# Nanobody mutations against PTS glucitol/sorbitol transporter subunit IIA

Target, PTS glucitol/sorbitol transporter subunit IIA from an unclassified Ligilactobacillus (possibly one domain): MKAVVKEIGSDALQQGDPFLVLFEEDAAPMLRQVAVLQQFIDRTPVTLQAGKQIMIGDQEYTITFIGPVANENLITIGHTVLVFDDVPAEPRHNGIYLTPKRIPRIEPGMTITYGEE

Starting nanobody, numbered sequentially along the chain: QVKLEESGGGLVQAGGSLRLSCAASGRTFSISAMGWFRQTPGKERELVAAITWRRGSTHYADSVKGRFTISRDNAKSTVYLQMNSLKPEDTAVYYCAAYDTFDSKEYWGPGTQVTVSS

Structure prediction before any mutation:
């Protein structure tokens, strides 16, 4: 699965929060300000799991944990929460936890590749 | 796990004002945005105003800009809609909504009727 970043909400990149919320471009208006909007250019289904990779532009991340609804939400509605931090005792249900713990540089026109690299 | 409860609706004359409140309860620590939507019969629900929880960034529908103000009280997990210079076309059921990043779900209140008479 591969997407292009189309829009970055004014609050999508909040200081101190180690995560990004992503939706497709048709997200409800309330969600646009807190999210990165992506448009999928390749919807070939993927099953994400620990050890698989996510690419954000040329920035490589490895999945350390994936929440119980994360694969379904990514595939069906294009919604995910990418977490650049350690896995807590009670992980987010739609979270994809990643290493390294560095918030990516992100801008419109970048690609996001989910799995298979 | 998030419950929303609106108050402050009612009947008001054109040119008047109302203040809506929406209190969130339950798991509120991961709410990232809240907003007000409205619906008239035969139309889809439309966004009226939204506010982000941490920065307080606001967004308004063009039809209400300059007349409505959204605000929040983080300590009370409450969002407000101050509606001034009300018009008959503002008549609708007003719904509070919240987005929770913990379970990635939108939560909705039961709605409150606002009726603006000419």
């Amino acid at each position: 699965m591969k997407a292009v970043v189309k829009e970055i909400g004014s609050d999508a990149l909040q200081q101190g929060d180690p995560f990004l919320v992503l939706f497709e471009e048709d997200a409800a208006p309330m969600l646009r300000q807190v999210a990165v909007l992506q448009q999928f250019i390749d919807r070939t289904p993927v099953t994400l799991q620990a050890g698989k990779q996510i690419m954000i532009g040329d920035q490589e991340y490895t999945i350390t944990f994936i929440g119980p609804v994360a694969n379904e939400n990514l595939i069906t509605i294009g919604h995910t929460v990418l977490v650049f931090d350690d896995v807590p005792a009670e992980p987010r249900h739609n979270g994809i936890y990643l290493t390294p713990k560095r918030i990516p540089r992100i801008e419109p026109g970048m690609t996001i590749t989910y799995g298979e690299e | 796990q998030v419950k929303l409860e609106e108050s402050g609706g009612g009947l008001v004359q054109a040119g008047g004002s109302l203040r809506l409140s929406c209190a969130a309860s339950g798991r509120t620590f991961s709410i990232s945005a809240m907003g007000w939507f409205r619906q008239t019969p035969g139309k889809e629900r439309e966004l009226v105003a939204a506010i982000t929880w941490r920065r307080g960034s606001t967004h308004y529908a063009d039809s209400v800009k300059g007349r409505f103000t959204i605000s929040r009280d983080n300590a009370k997990s409450t969002v407000y809609l101050q509606m001034n210079s009300l018009k008959p076309e503002d008549t609708a059921v007003y719904y509070c909504a919240a987005y929770d990043t913990f379970d990635s779900k939108e939560y909705w209140g039961p709605g409150t009727q606002v009726t603006v008479s000419s």

All structures and binding effects described here were predicted rather than measured.

## Candidate 1

There was reason to expect that R to H at position 54 with S to K at position 57 weakened binding. No reliable pose emerged. In the incumbent's CDR2, R54 formed a salt bridge with target D17 and S57 hydrogen-bonded to target D11. Mostly neutral histidine may have replaced the charge poorly, or lysine may have been too long.

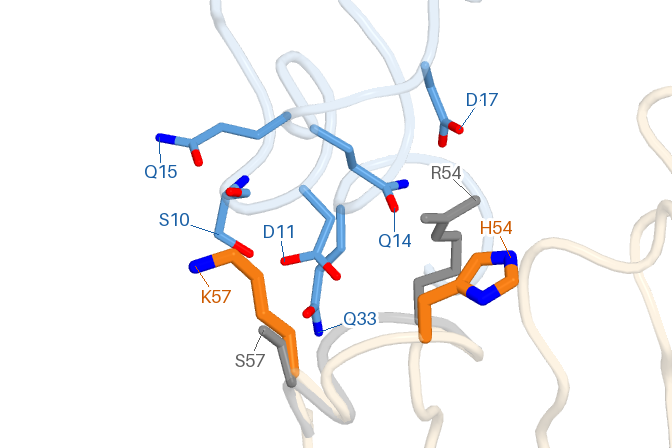
R54H and S57K overlaid on the earlier pose near target D11, Q14 and D17, with old side chains gray, new ones orange and target residues blue. Dashes in these pictures mark polar contacts in a single prediction; a bond that most other predictions lack is treated as absent in the text.

## Candidate 2

With R to K at position 54 and H to S at position 59, predicted binding went up. K54 preserved the salt bridge to target D17 and packing on Q14, while position 59 still only grazed target Q33. The binder's T58 gained a backbone hydrogen bond to Q33, but R55 lost its bond to the backbone of target S10. These exchanges did not clearly explain the gain. This became the incumbent.

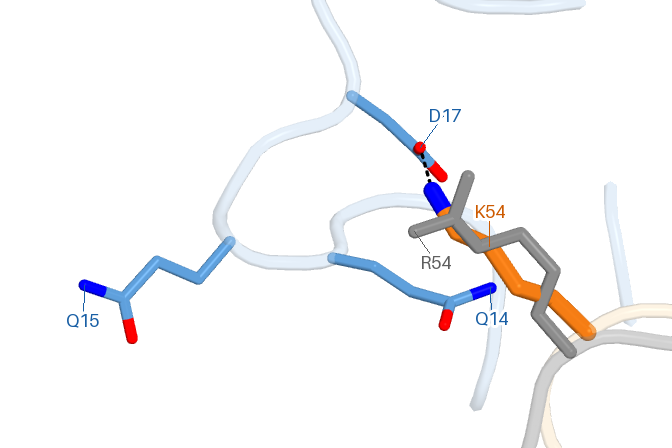
R54K beside target Q14, Q15 and D17.

## Candidate 3

Relative to the incumbent, S to T at position 30 with R to L at position 55 seemed to leave predicted complex formation unaffected. T30 in CDR1 merely brushed target R92. L55 rested on target D11 and Q14 as arginine had, suggesting that charge was dispensable there. Neither mutation was kept.

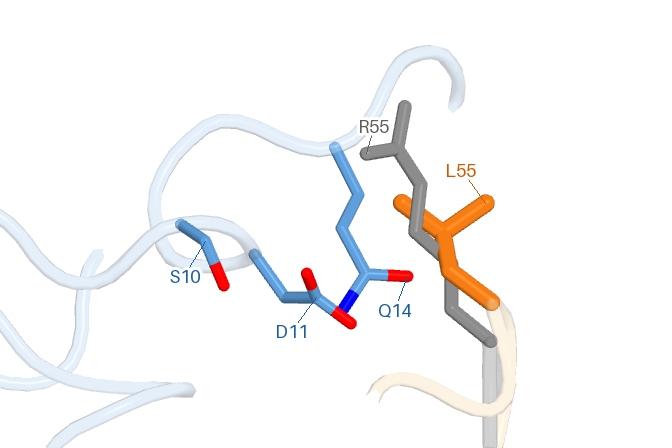
R55L beside target S10, D11 and Q14.

## Candidate 4

For the binder carrying K to F at position 54 and S to R at position 104, modelled association was strongly disfavored. The complex could not be placed confidently. Phenylalanine could not reproduce the salt bridge to target D17, and arginine may have crowded target N94, to which S104 in CDR3 had hydrogen-bonded. The incumbent stood.

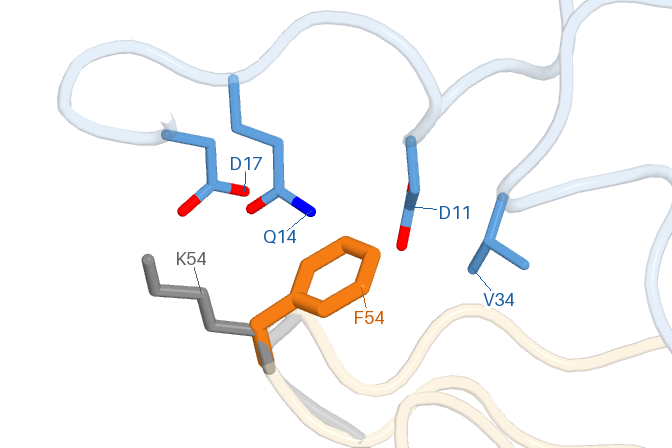
K54F overlaid on the earlier pose near target D11, Q14, D17 and V34.

## Candidate 5

Once the binder acquired A to Y at position 50 and S to L at position 104, the complex was predicted to be much less stable. Its geometry was uncertain. A50 had packed on target M30 and S104 on target N94, so either larger side chain may have lacked room. Both were dropped.

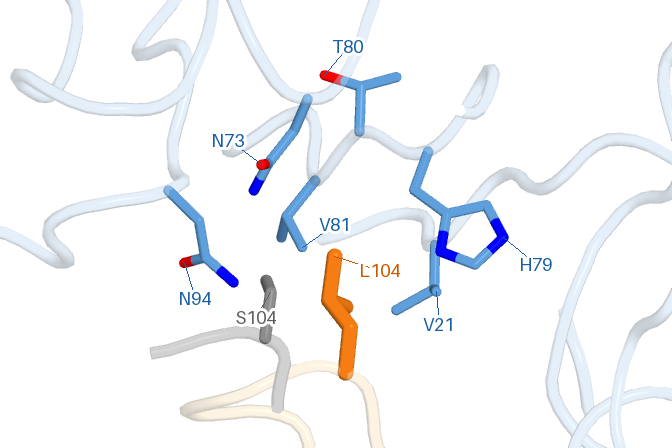
S104L near target V21, H79 and N94.

## Candidate 6

For S to Y at position 57 with F to L at position 102, the computed binding verdict was strongly unfavorable. No dependable pose was found. Tyrosine may not have fitted where serine bonded to target D11, and leucine offered less surface than the ring that had lain against target E90, R92 and H93. The incumbent stayed.

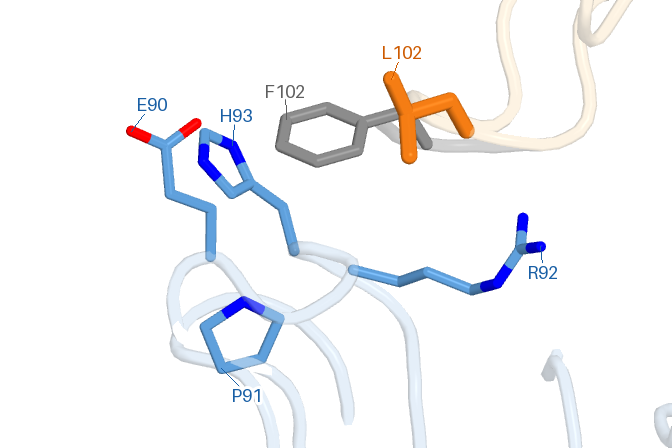
F102L beside the target loop from E90 to H93.

## Candidate 7

There was reason to expect that T to S at position 52 with S to G at position 104 strengthened binding. S52 kept the hydrogen bond to target D11 but lost packing on V34. G104 gave up the bond to target N94, while the binder's F102 gained a backbone bond to that residue, and its F37 and E106 picked up target P29 and M30, respectively. Smaller residues may have let the loops settle closer. Both were carried forward.

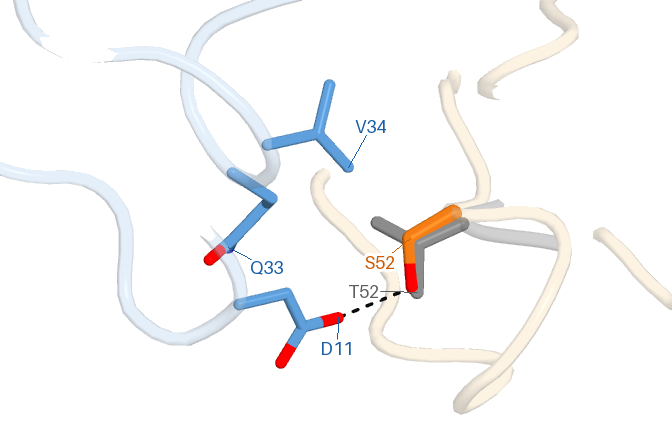
T52S beside target D11, Q33 and V34.

## Candidate 8

With S to L at position 32 and D to T at position 103, predicted binding rose. Serine had scarcely reached the target, whereas L32 in CDR1 packed on target F19, V21 and V34, a nonpolar patch suited to leucine. Position 103 remained peripheral, and F102 lost its backbone bond to target N94. The new packing was a plausible cause, though removing aspartate's charge may also have helped. This became the incumbent.

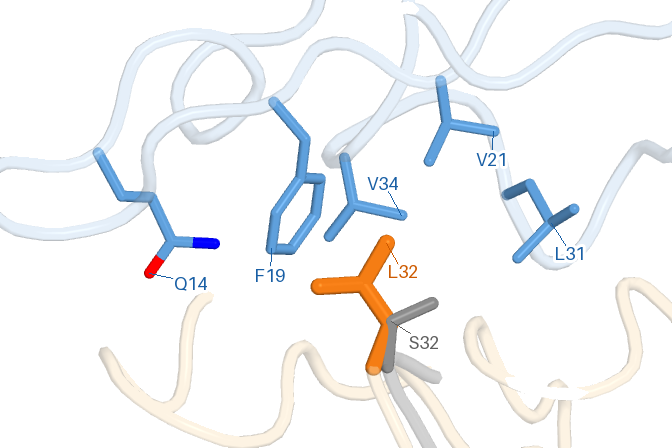
S32L among target F19, V21, L31 and V34.

## Candidate 9

Relative to the incumbent, T to S at position 101 with G to S at position 104 appeared to leave predicted complex formation unchanged. S101 retained a hydroxyl and hydrogen-bonded to target R92, as threonine had, while S104 packed on target N94. Small polar residues seemed acceptable at both sites, but neither was adopted.

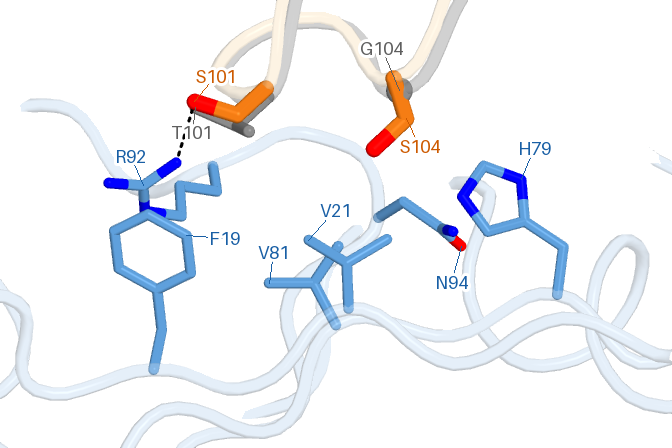
T101S and G104S near target H79, R92 and N94.

## Candidate 10

For the binder carrying G to R at position 35 and T to S at position 103, predicted association fell far below the incumbent's. No credible pose remained. G35 had sat at the edge of target M30, where a long, charged side chain probably had no space. T103 had only skimmed target H93 and N94. Both mutations were discarded.

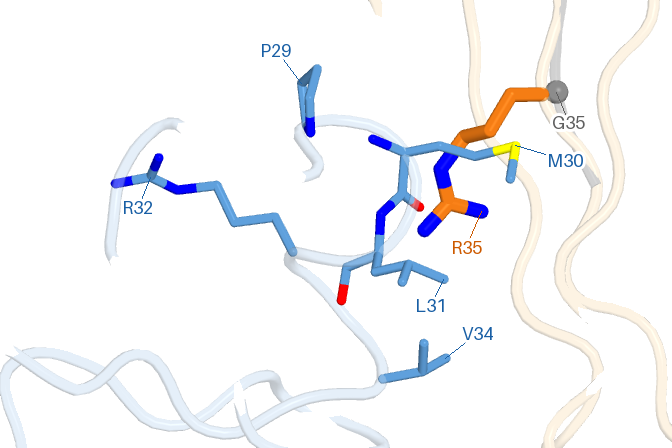
G35R overlaid on the earlier pose near target P29, M30 and L31.

## Candidate 11

Given T to S at position 103 and G to A at position 104, the complex was expected to be less stable. A104 packed on target N94 and S103 stayed marginal, but the binder's Y99 lost target V21 and E106 lost target M30. CDR3 may have shifted, though size at 104 was an unlikely sole cause, since serine had been tolerated. The incumbent stood.

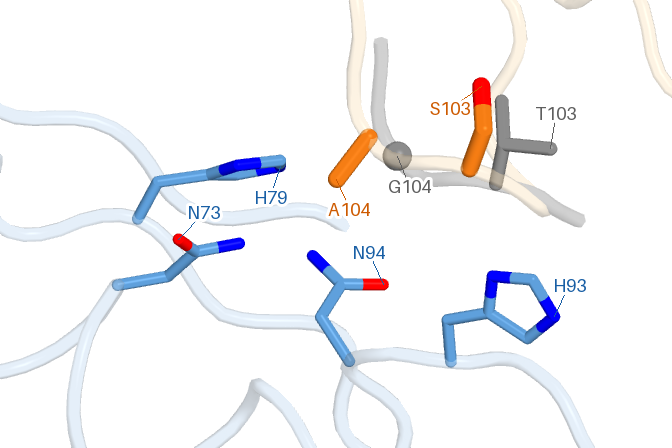
T103S and G104A near target H79, H93 and N94.

## Candidate 12

For A to I at position 33 with G to S at position 104, the predicted binding verdict was neutral. The binder's I33 packed on target M30, Q33 and V34, and S104 on target N94. However, binder A50 and E106 lost M30, and hydrogen bonding to Q33 passed from T58 to S57 and S59. Gains and losses apparently balanced, and neither mutation was kept.

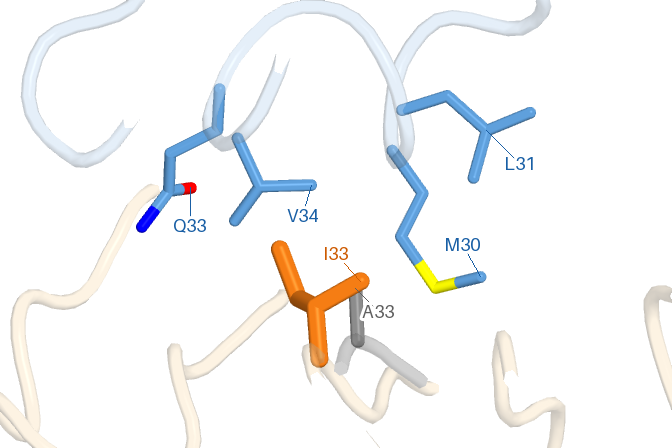
A33I beside target M30, L31, Q33 and V34.

## Candidate 13

There was reason to expect that S to L at position 52 with F to L at position 102 greatly weakened binding. L52 reached target V34 but had no hydroxyl to bond with D11. L102 kept packing on target H93, yet lost the backbone bond to it and contact with E90 and R92. A new salt bridge from binder R55 to target D17 apparently could not compensate. The incumbent stayed.

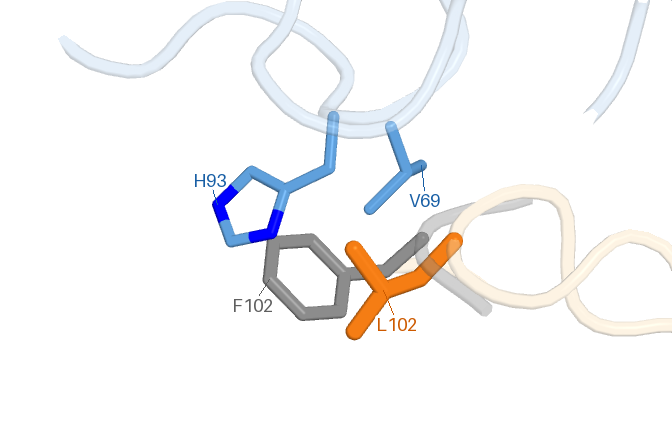
F102L near target V69 and H93, with the old binder overlaid on the new pose.

## Candidate 14

With T to I at position 101 and G to H at position 104, predicted binding dropped sharply. I101 traded the hydrogen bond to target R92 for packing on V81 and R92. H104 bonded to target N94, but binder Y99 and F102 lost packing on target V21 and H93, respectively. The added bulk may have displaced CDR3. Both were dropped.

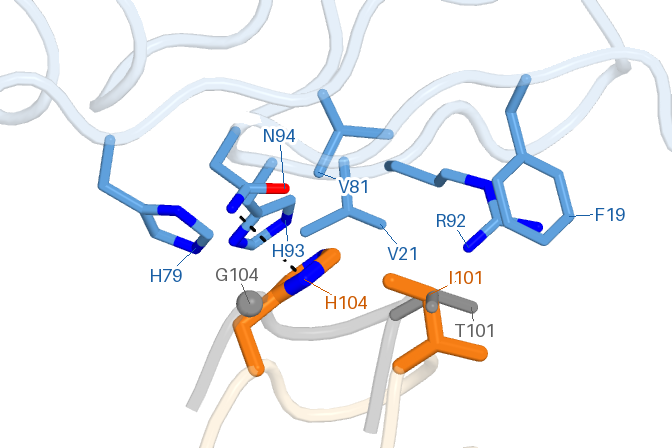
T101I and G104H near target V81, R92, H93 and N94.

## Candidate 15

Relative to the incumbent, S to R at position 59 with T to Y at position 101 seemed to strongly disfavor complex formation in the model. R59 bonded to the backbone of target P29 but brought positive charge close to target R32. Y101 packed on target F19 and R92 without threonine's hydrogen bond, and binder F102 lost its hold on target H93. Repulsion, crowding or both may have been responsible. Neither mutation was retained.

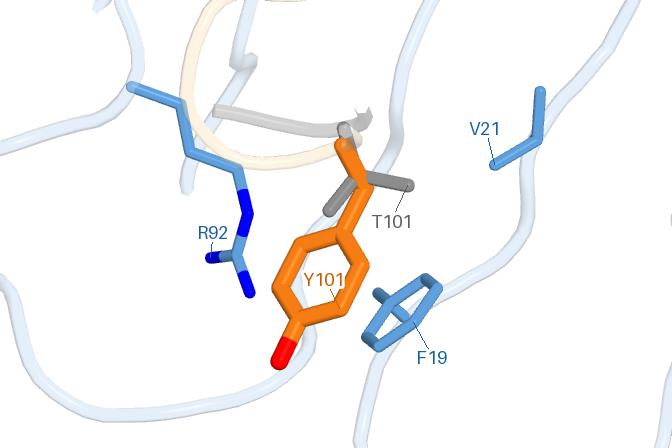
T101Y beside target F19, V21 and R92.

## Candidate 16

For the binder carrying A to F at position 98 and E to Y at position 106, computed association was heavily disfavored. F98 hardly met target M30, like the alanine before it. Y106 added packing on target L31, but binder A97 lost target M30 and Y99 lost target V21. The rings may have disturbed the base of CDR3. The incumbent stood.

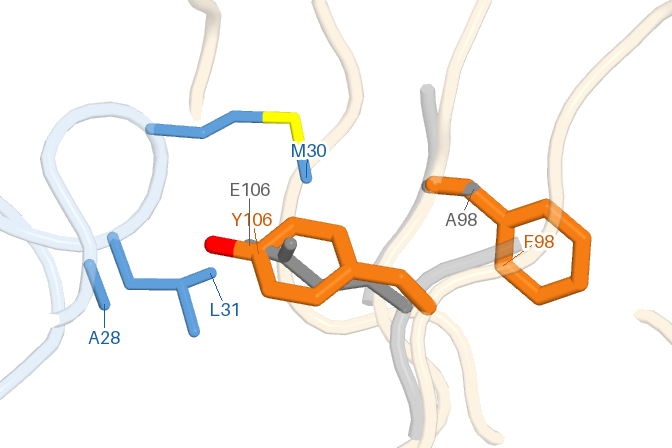
A98F and E106Y near target A28, M30 and L31.

## The final design and what the target wants

Candidate 8 was the best overall, with predicted binding far above the starting nanobody's and a moderately confident interface. It carried L32, S52, K54, S59, T103 and G104.

Final sequence: QVKLEESGGGLVQAGGSLRLSCAASGRTFSILAMGWFRQTPGKERELVAAISWKRGSTSYADSVKGRFTISRDNAKSTVYLQMNSLKPEDTAVYYCAAYDTFTGKEYWGPGTQVTVSS

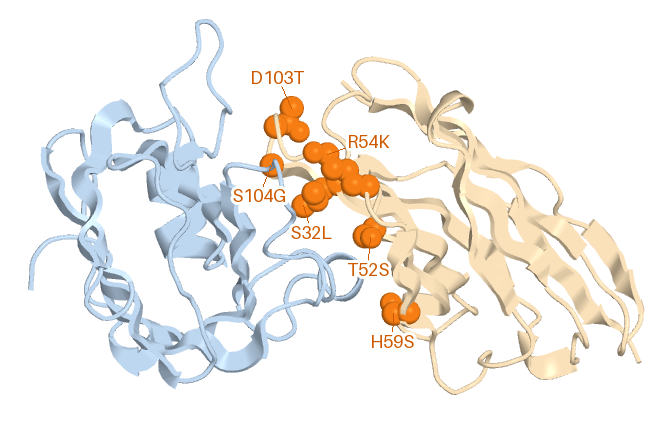
The final complex, with the target pale blue, the binder pale orange and side chains differing from the start as orange spheres.

The predictions favored nonpolar cover for the target's helix at P29 to L31, supplied by binder F37, L47, A50, A97 and Y99. Leucine at binder position 32 suited the neighboring patch of target F19, V21 and V34, and Y99 also hydrogen-bonded to target H79.

The target's acidic loop appeared to favor small hydroxyl residues at binder positions 52 and 57 for D11, and a positive residue at 54 for D17. The target's loop from E90 to N94 was best met by threonine or serine at 101, phenylalanine at 102 and glycine or serine at 104, with binder R27 forming a salt bridge to E90.

Mutations were always paired, so individual effects remained inferences. The predictions argued against bulk at binder positions 35, 50, 52, 57, 98, 101, 104 and 106, leucine at 102, and positive charge at 59 beside target R32. They favored new packing only where the existing CDR3 contacts largely survived.